User: What surface of DNA polymerase III subunit chi does this nanobody cover?

Target: MTRVTFYVLAQGAVSDRHQFACRLTEKAVNQGSKVMIATNDASETKVLDELLWQFRAESFVPHHTYGDTLESPVLLSHDGDDIQQHDLLINLRRNIPGAFSRFARLVEIVIQDPADKQLSRKHFTYFKERGYEIETHNIG

Starting nanobody: QLQLVESGGGLVQAGGSMRLSCAASGSFDFYLSGWHRQAPGKQRELVAAISGGRTYYDDSVKGRFTISRDNTKNTVYLQMNSLKVEDTAVYYCARGLAYGSYRVYWGQGTQVTVSS

Structure prediction before any mutation:
């Protein structure tokens, strides 16, 4: 059964969520995990694609986007759920991806924007009502 | 066993061109290749990367540098045109294997010096 984790950031900007997602991804890859980052649209996919190259000075996180011919341990996807054996789903989407239960872990990242917090609360309720194990970590 | 060997560096006049090469020992498939640089007193930064059919360039080199690869020679290249003094740095090749551990291998670096 998928384990669900909510990371609650002290900051309120979408860029803070993106930076944290990159740090989580790098840590997970270094531990041998395969990661999918579920993005909302092509613009967000492009932001994450570029950010993973340079969010940290010596970062060189291998990644690809949905539809690329070469597989890597990190998939960025806004409209396709190519679910080969991925260990971690980092959900940036406004909805919960329908295939989330195929992942060992799902991560939500909460920022201090009122509208985003409201959406994160709806996702929390969704998982809680369905009996998923939920961990919450306050960052910062 | 796997070693990356950079070549092609040296001294060049501003406005000039230079091509860096990074050959891998052995017969390995790489899904990710890139060039980083480190100027004196600065942190190492990614300059260009190639993965699958996609390329990435830092804004400071976009339009001037081109990364390419020749899989038959197991070599990745960085073509550097319209060089500026600010491009002076040690350039490092970095490559990731197409399978297994995601391990990234680094070359020992080659000095590029651009004189005005």
């Amino acid at each position: 059964m998928t384990r669900v984790t909510f990371y609650v950031l002290a900051q309120g900007a979408v860029s803070d969520r993106h930076q944290f997602a990159c740090r989580l991804t790098e840590k997970a890859v270094n531990q041998g995990s395969k990661v999918m980052i579920a993005t909302n649209d092509a613009s967000e996919t492009k932001v994450l694609d570029e950010l993973l190259w340079q969010f940290r000075a010596e970062s060189f996180v291998p990644h690809h986007t949905y539809g690329d011919t070469l597989e890597s341990p990190v998939l960025l996807s806004h409209d396709g759920d190519d679910i080969q054996q991925h260990d971690l789903l980092i959900n940036l989407r406004r909805n919960i991806p329908g295939a989330f239960s195929r992942f060992a872990r799902l991560v939500e990242i909460v920022i201090q924007d009122p509208a985003d917090k409201q959406l994160s609360r709806k996702h929390f309720t969704y998982f809680k009502e369905r009996g998923y194990e939920i961990e919450t970590h306050n960052i910062g | 066993q796997l070693q990356l060997v950079e070549s092609g560096g040296g001294l060049v006049q501003a406005g000039g061109s230079m091509r860096l090469s990074c050959a891998a020992s052995g017969s390995f498939d790489f899904y990710l290749s890139g060039w980083h640089r480190q100027a004196p007193g600065k942190q190492r930064e990614l300059v260009a990367a190639i993965s699958g059919g996609r390329t990435y360039y830092d804004d400071s080199v976009k339009g001037r540098f081109t990364i390419s690869r020749d899989n038959t020679k197991n070599t990745v290249y960085l073509q550097m045109n319209s060089l500026k003094v600010e491009d002076t740095a040690v350039y490092y090749c970095a490559r990731g294997l197409a399978y297994g551990s995601y391990r990234v291998y680094w070359g020992q670096g080659t000095q590029v010096t651009v004189s005005s």

Expert: It covers a hydrophobic patch formed by target W53, F60 and P62, bordered by acidic D49 and D68. All structures and effects on binding here are computed predictions, presumably reasonable but not measured. Numbering is sequential along each chain, with no antibody scheme.

User: What does Y31F+R54K do to the binder?

Expert: Y31 in CDR1 rests against target P62, S72 and P73. R54 in CDR2 forms salt bridges with target D49 and D68 and hydrogen-bonds to the H63 backbone. Predicted binding is about the same, so the start remains the current lead. F31 adds target L70 while K54 keeps only D49, so gain and loss may cancel.

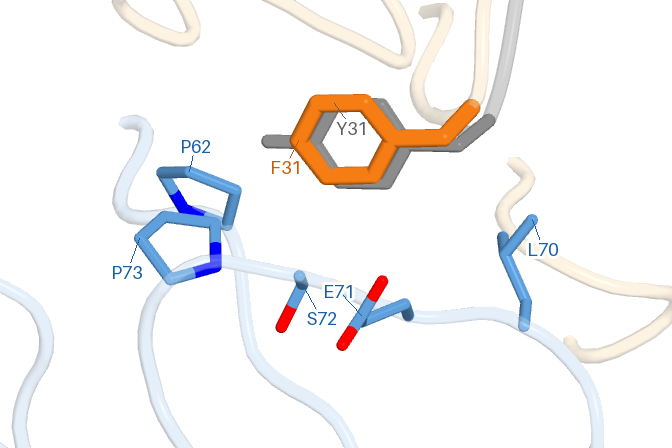
Y31F, old side chain gray and new orange, with target P62, L70, S72 and P73 in blue. Dashes in these pictures mark polar contacts in a single prediction; the text follows the consensus of the predictions, so the two can differ.

User: And Y102W?

Expert: Y102 in CDR3 lies against target P73. The modelled interaction holds steady, and the mutation is not kept. Tryptophan also reaches target K34 and S72, apparently to little benefit.

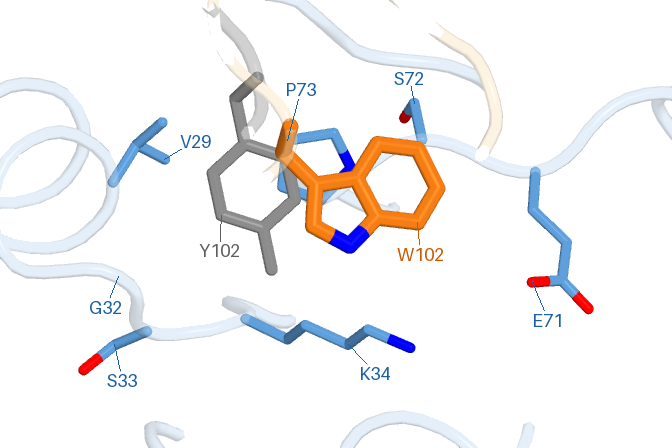
Y102W with target K34, S72 and P73.

User: What about S51Y?

Expert: S51 in CDR2 only grazes target H63. Predicted binding is much stronger, making this design the current lead. Tyrosine meets target W53, H63 and L70 and hydrogen-bonds to the H63 backbone, probably bridging a gap serine cannot span. Binder H36 and Y102 also gain hydrogen bonds to the target backbone, at S59 and F60 respectively.

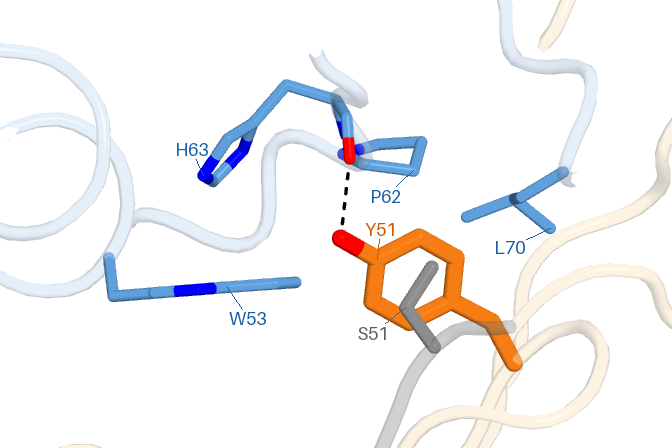
S51Y with target W53, H63 and L70.

User: How does G34W fare?

Expert: G34 in CDR1 just brushes target F60. The modelled interface deteriorates sharply, so glycine stays. No reliable binding arrangement emerges, perhaps because the bulky ring has no room beside F60.

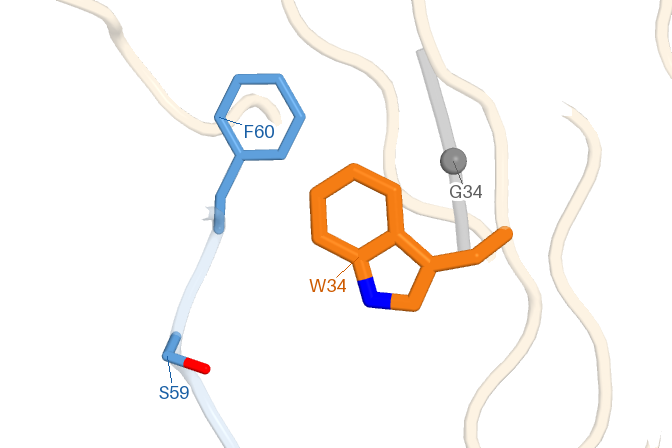
G34W with target S59 and F60.

User: And Y51Q?

Expert: Y51 touches target W53, H63 and L70 and bonds to the H63 backbone. Predicted binding is essentially unchanged, and tyrosine stays. Glutamine keeps that hydrogen bond and contacts target P62 and L70, suggesting that reach and hydrogen bonding matter more than an aromatic ring.

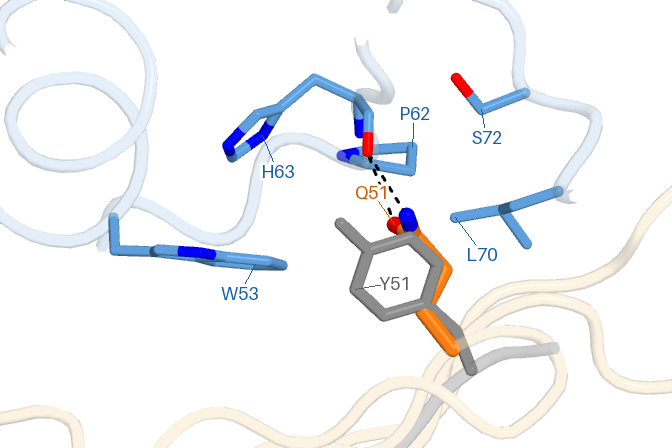
Y51Q with target P62, H63 and L70.

User: What about Y51N+R54K?

Expert: Y51 has those same contacts, and R54 pairs with target D49 and D68. The modelled interaction gets weaker, so neither mutation is kept. N51 retains the H63 bond and L70 contact but loses target W53, K54 loses D68, and binder Y102 releases target F60 and P62. Asparagine may be too short, though this design cannot separate its effect from lysine's.

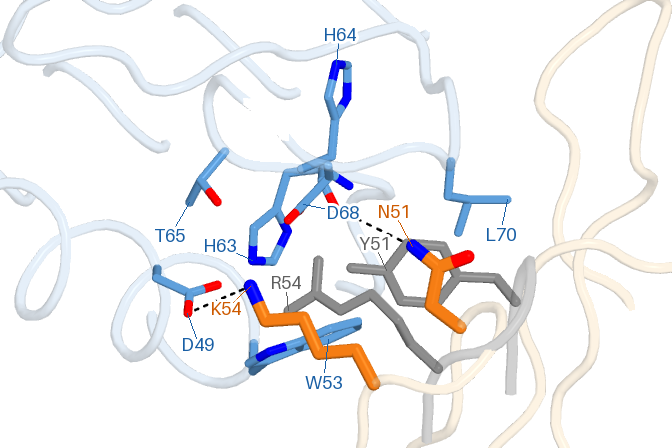
Y51N+R54K with target D49, W53, H63, D68 and L70.

User: What does A94K do?

Expert: A94 in CDR3 sits against target F60. Predicted binding is much weaker, and the current lead stands. Lysine still touches F60, and binder L46 gains a backbone hydrogen bond with target A57, but binder H36 loses its bond to S59. A long, charged side chain probably fits poorly against this hydrophobic ring.

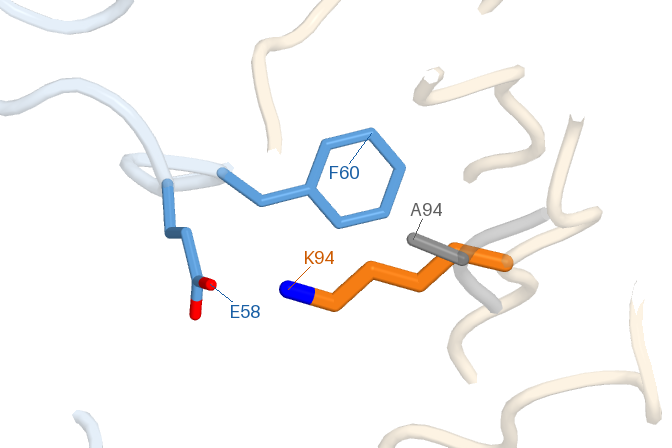
A94K with target E58 and F60.

User: And L32Y?

Expert: L32 in CDR1 nestles among target W53, F60 and P62. The modelled interface deteriorates badly, so leucine stays. Tyrosine loses P62, while binder Y31, H36 and A49 lose contacts with target S72, S59 and W53 respectively. The larger ring may wedge the surfaces apart.

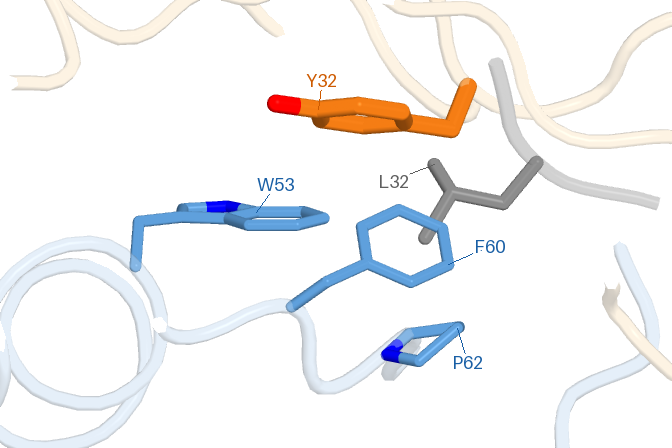
L32Y with target W53, F60 and P62.

User: How about L32R?

Expert: This replaces the same leucine on target W53, F60 and P62. The modelled interaction gets far weaker, and the design is set aside. The nanobody cannot be placed with confidence, plausibly because burying a charge in that hydrophobic patch is costly.

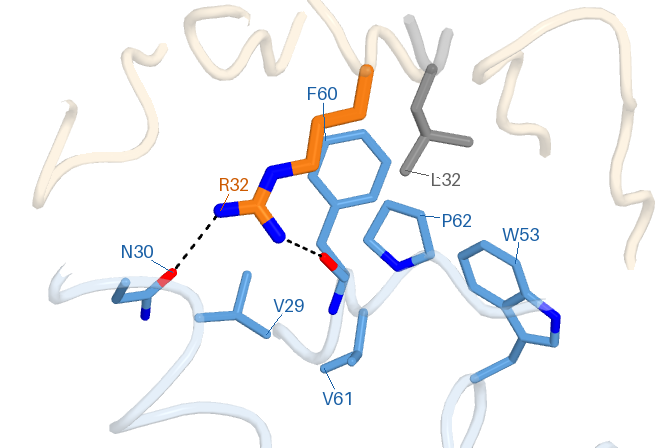
L32R with target W53, F60 and P62.

User: And G34V?

Expert: G34 has only glancing contact with target F60. Predicted binding is far weaker, so glycine remains. Valine presses on F60 and binder Y51 gains hydrogen bonds to target D49 and W53, but binder H36 loses target S59 and F60, and Y31 loses S72. Even modest bulk here seems to shift the fit.

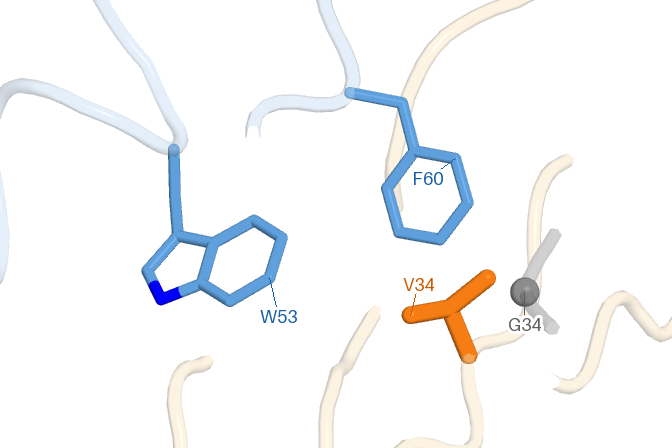
G34V with target W53 and F60.

User: What happens with Y51E+A94S?

Expert: Y51 contacts target W53, H63 and L70, and A94 contacts F60. The modelled interface improves, and this design becomes the current lead. Like glutamine, E51 touches target P62 and L70 and bonds to the H63 backbone, while S94 stays against F60. Binder S101 gains a hydrogen bond to the target N30 backbone, and R54 loses D68. Glutamate's reach and serine's small size plausibly suit these spots, but neither can be credited alone.

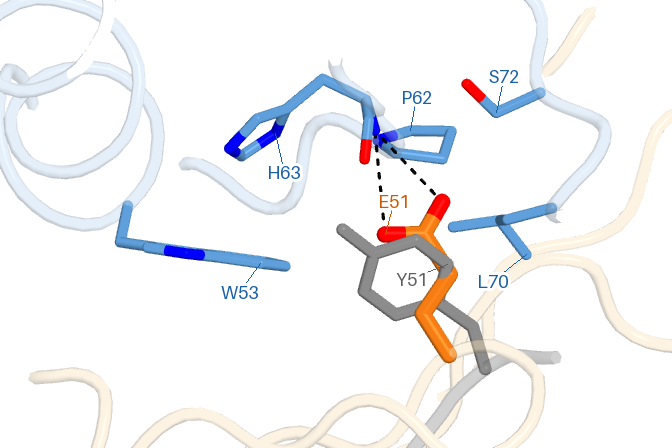
Y51E with target P62, H63 and L70.

User: And Y56N?

Expert: Y56 in CDR2 leans on target W53 and hydrogen-bonds to Q54. Predicted binding is much weaker, so tyrosine stays. No dependable complex emerges; asparagine is probably too small to cover W53 and reach Q54.

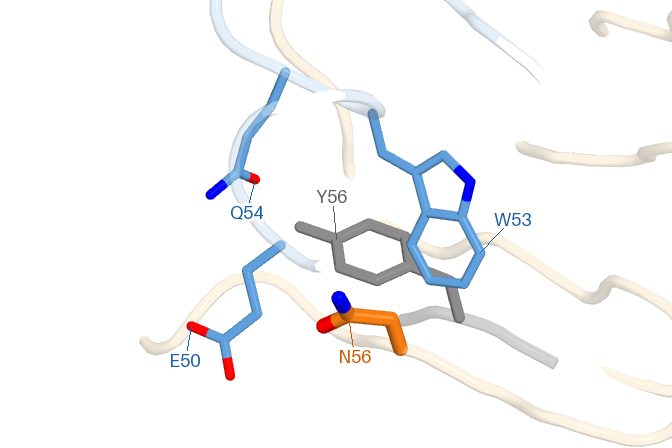
Y56N with target W53 and Q54.

User: What about L32I?

Expert: L32 still lies among target W53, F60 and P62. The modelled interaction is about as strong, and leucine is retained. Isoleucine keeps those contacts, likely because it is similar in size and hydrophobicity, and binder L46 gains a backbone bond with target A57.

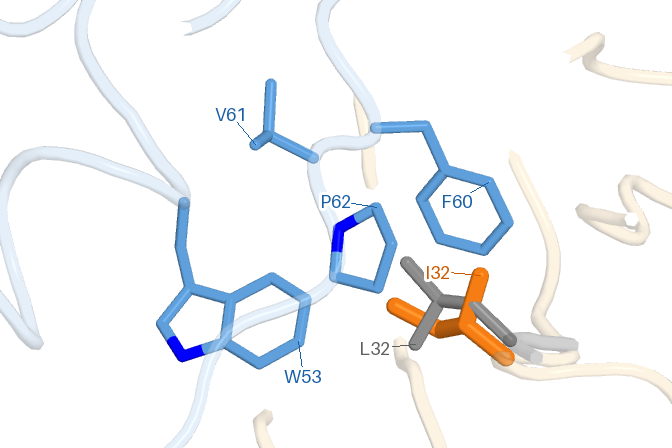
L32I with target W53, F60 and P62.

User: And S33A?

Expert: Binder S33 in CDR1 scarcely contacts target F60. Predicted binding stays level, leaving the current lead in place. Alanine is equally peripheral, though binder R54 regains target D68. The serine hydroxyl appears dispensable.

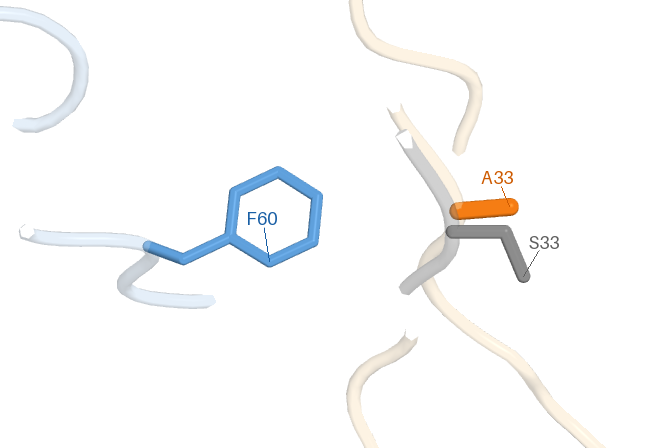
S33A with target F60.

User: How does S33D fare?

Expert: This replaces the same serine at the edge of target F60. The modelled interaction gets stronger, and the design becomes the current lead. Aspartate itself hardly meets F60, but binder H36 now touches target E58 and bonds to its backbone, binder E45 meets target A57, and S101 loses its N30 bond. The effect may be indirect, since D33's own contacts do not explain it.

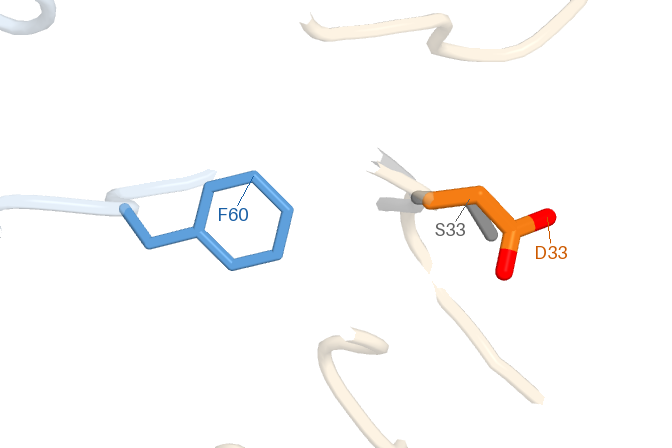
S33D with target F60.

User: And S94W?

Expert: S94 rests on target F60. The modelled interface deteriorates severely, so serine stays. There is no trustworthy placement of the nanobody, and as with lysine, crowding is a likely cause.

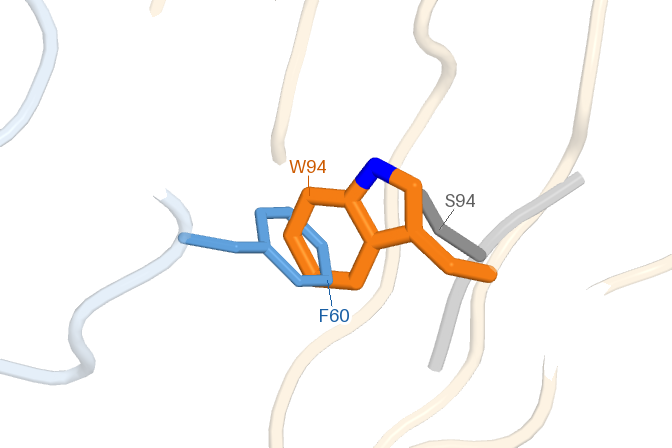
S94W laid onto the earlier design's pose, with target F60.

User: Which design is best overall?

Expert: The one carrying S33D+S51E+A94S relative to the start. Its predicted binding is much stronger than the starting design's, and its interface is modelled with confidence.

Its sequence: QLQLVESGGGLVQAGGSMRLSCAASGSFDFYLDGWHRQAPGKQRELVAAIEGGRTYYDDSVKGRFTISRDNTKNTVYLQMNSLKVEDTAVYYCSRGLAYGSYRVYWGQGTQVTVSS

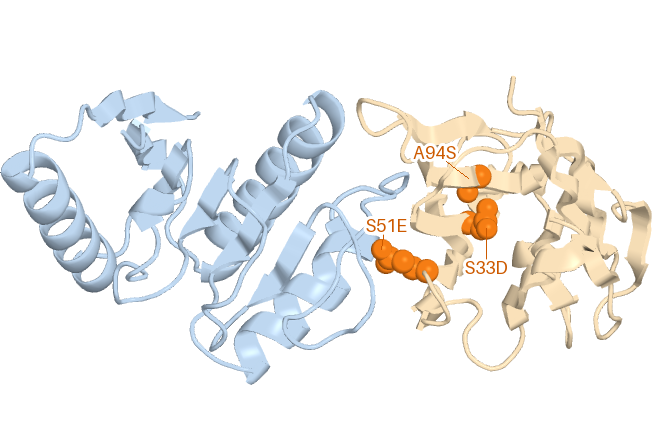
The final complex, target pale blue and binder pale orange, with the side chains changed by S33D+S51E+A94S as orange spheres.

User: What does this target want from a binder?

Expert: The predictions favor close, uncrowded cover of target W53, F60 and P62. That means leucine or isoleucine at binder position 32 and tyrosine at 56, with supporting contacts from framework H36 and L46 and from Y102 and V104 in CDR3. Beside target F60, they favor small binder residues: glycine at 34 and alanine or serine at 94.

At binder position 51, they favor a side chain long enough to rest on target L70 and its neighbors while hydrogen-bonding to the H63 backbone, such as tyrosine, glutamine or glutamate, the last seen only alongside S94. Aspartate is preferred at binder position 33. Around the patch, binder R54 and R44 pair with target D49 and E58 in the best design.

The changes to avoid, as modelled, are added bulk at 34, large residues at 94, tyrosine or arginine at 32, and shrinking Y56 to asparagine.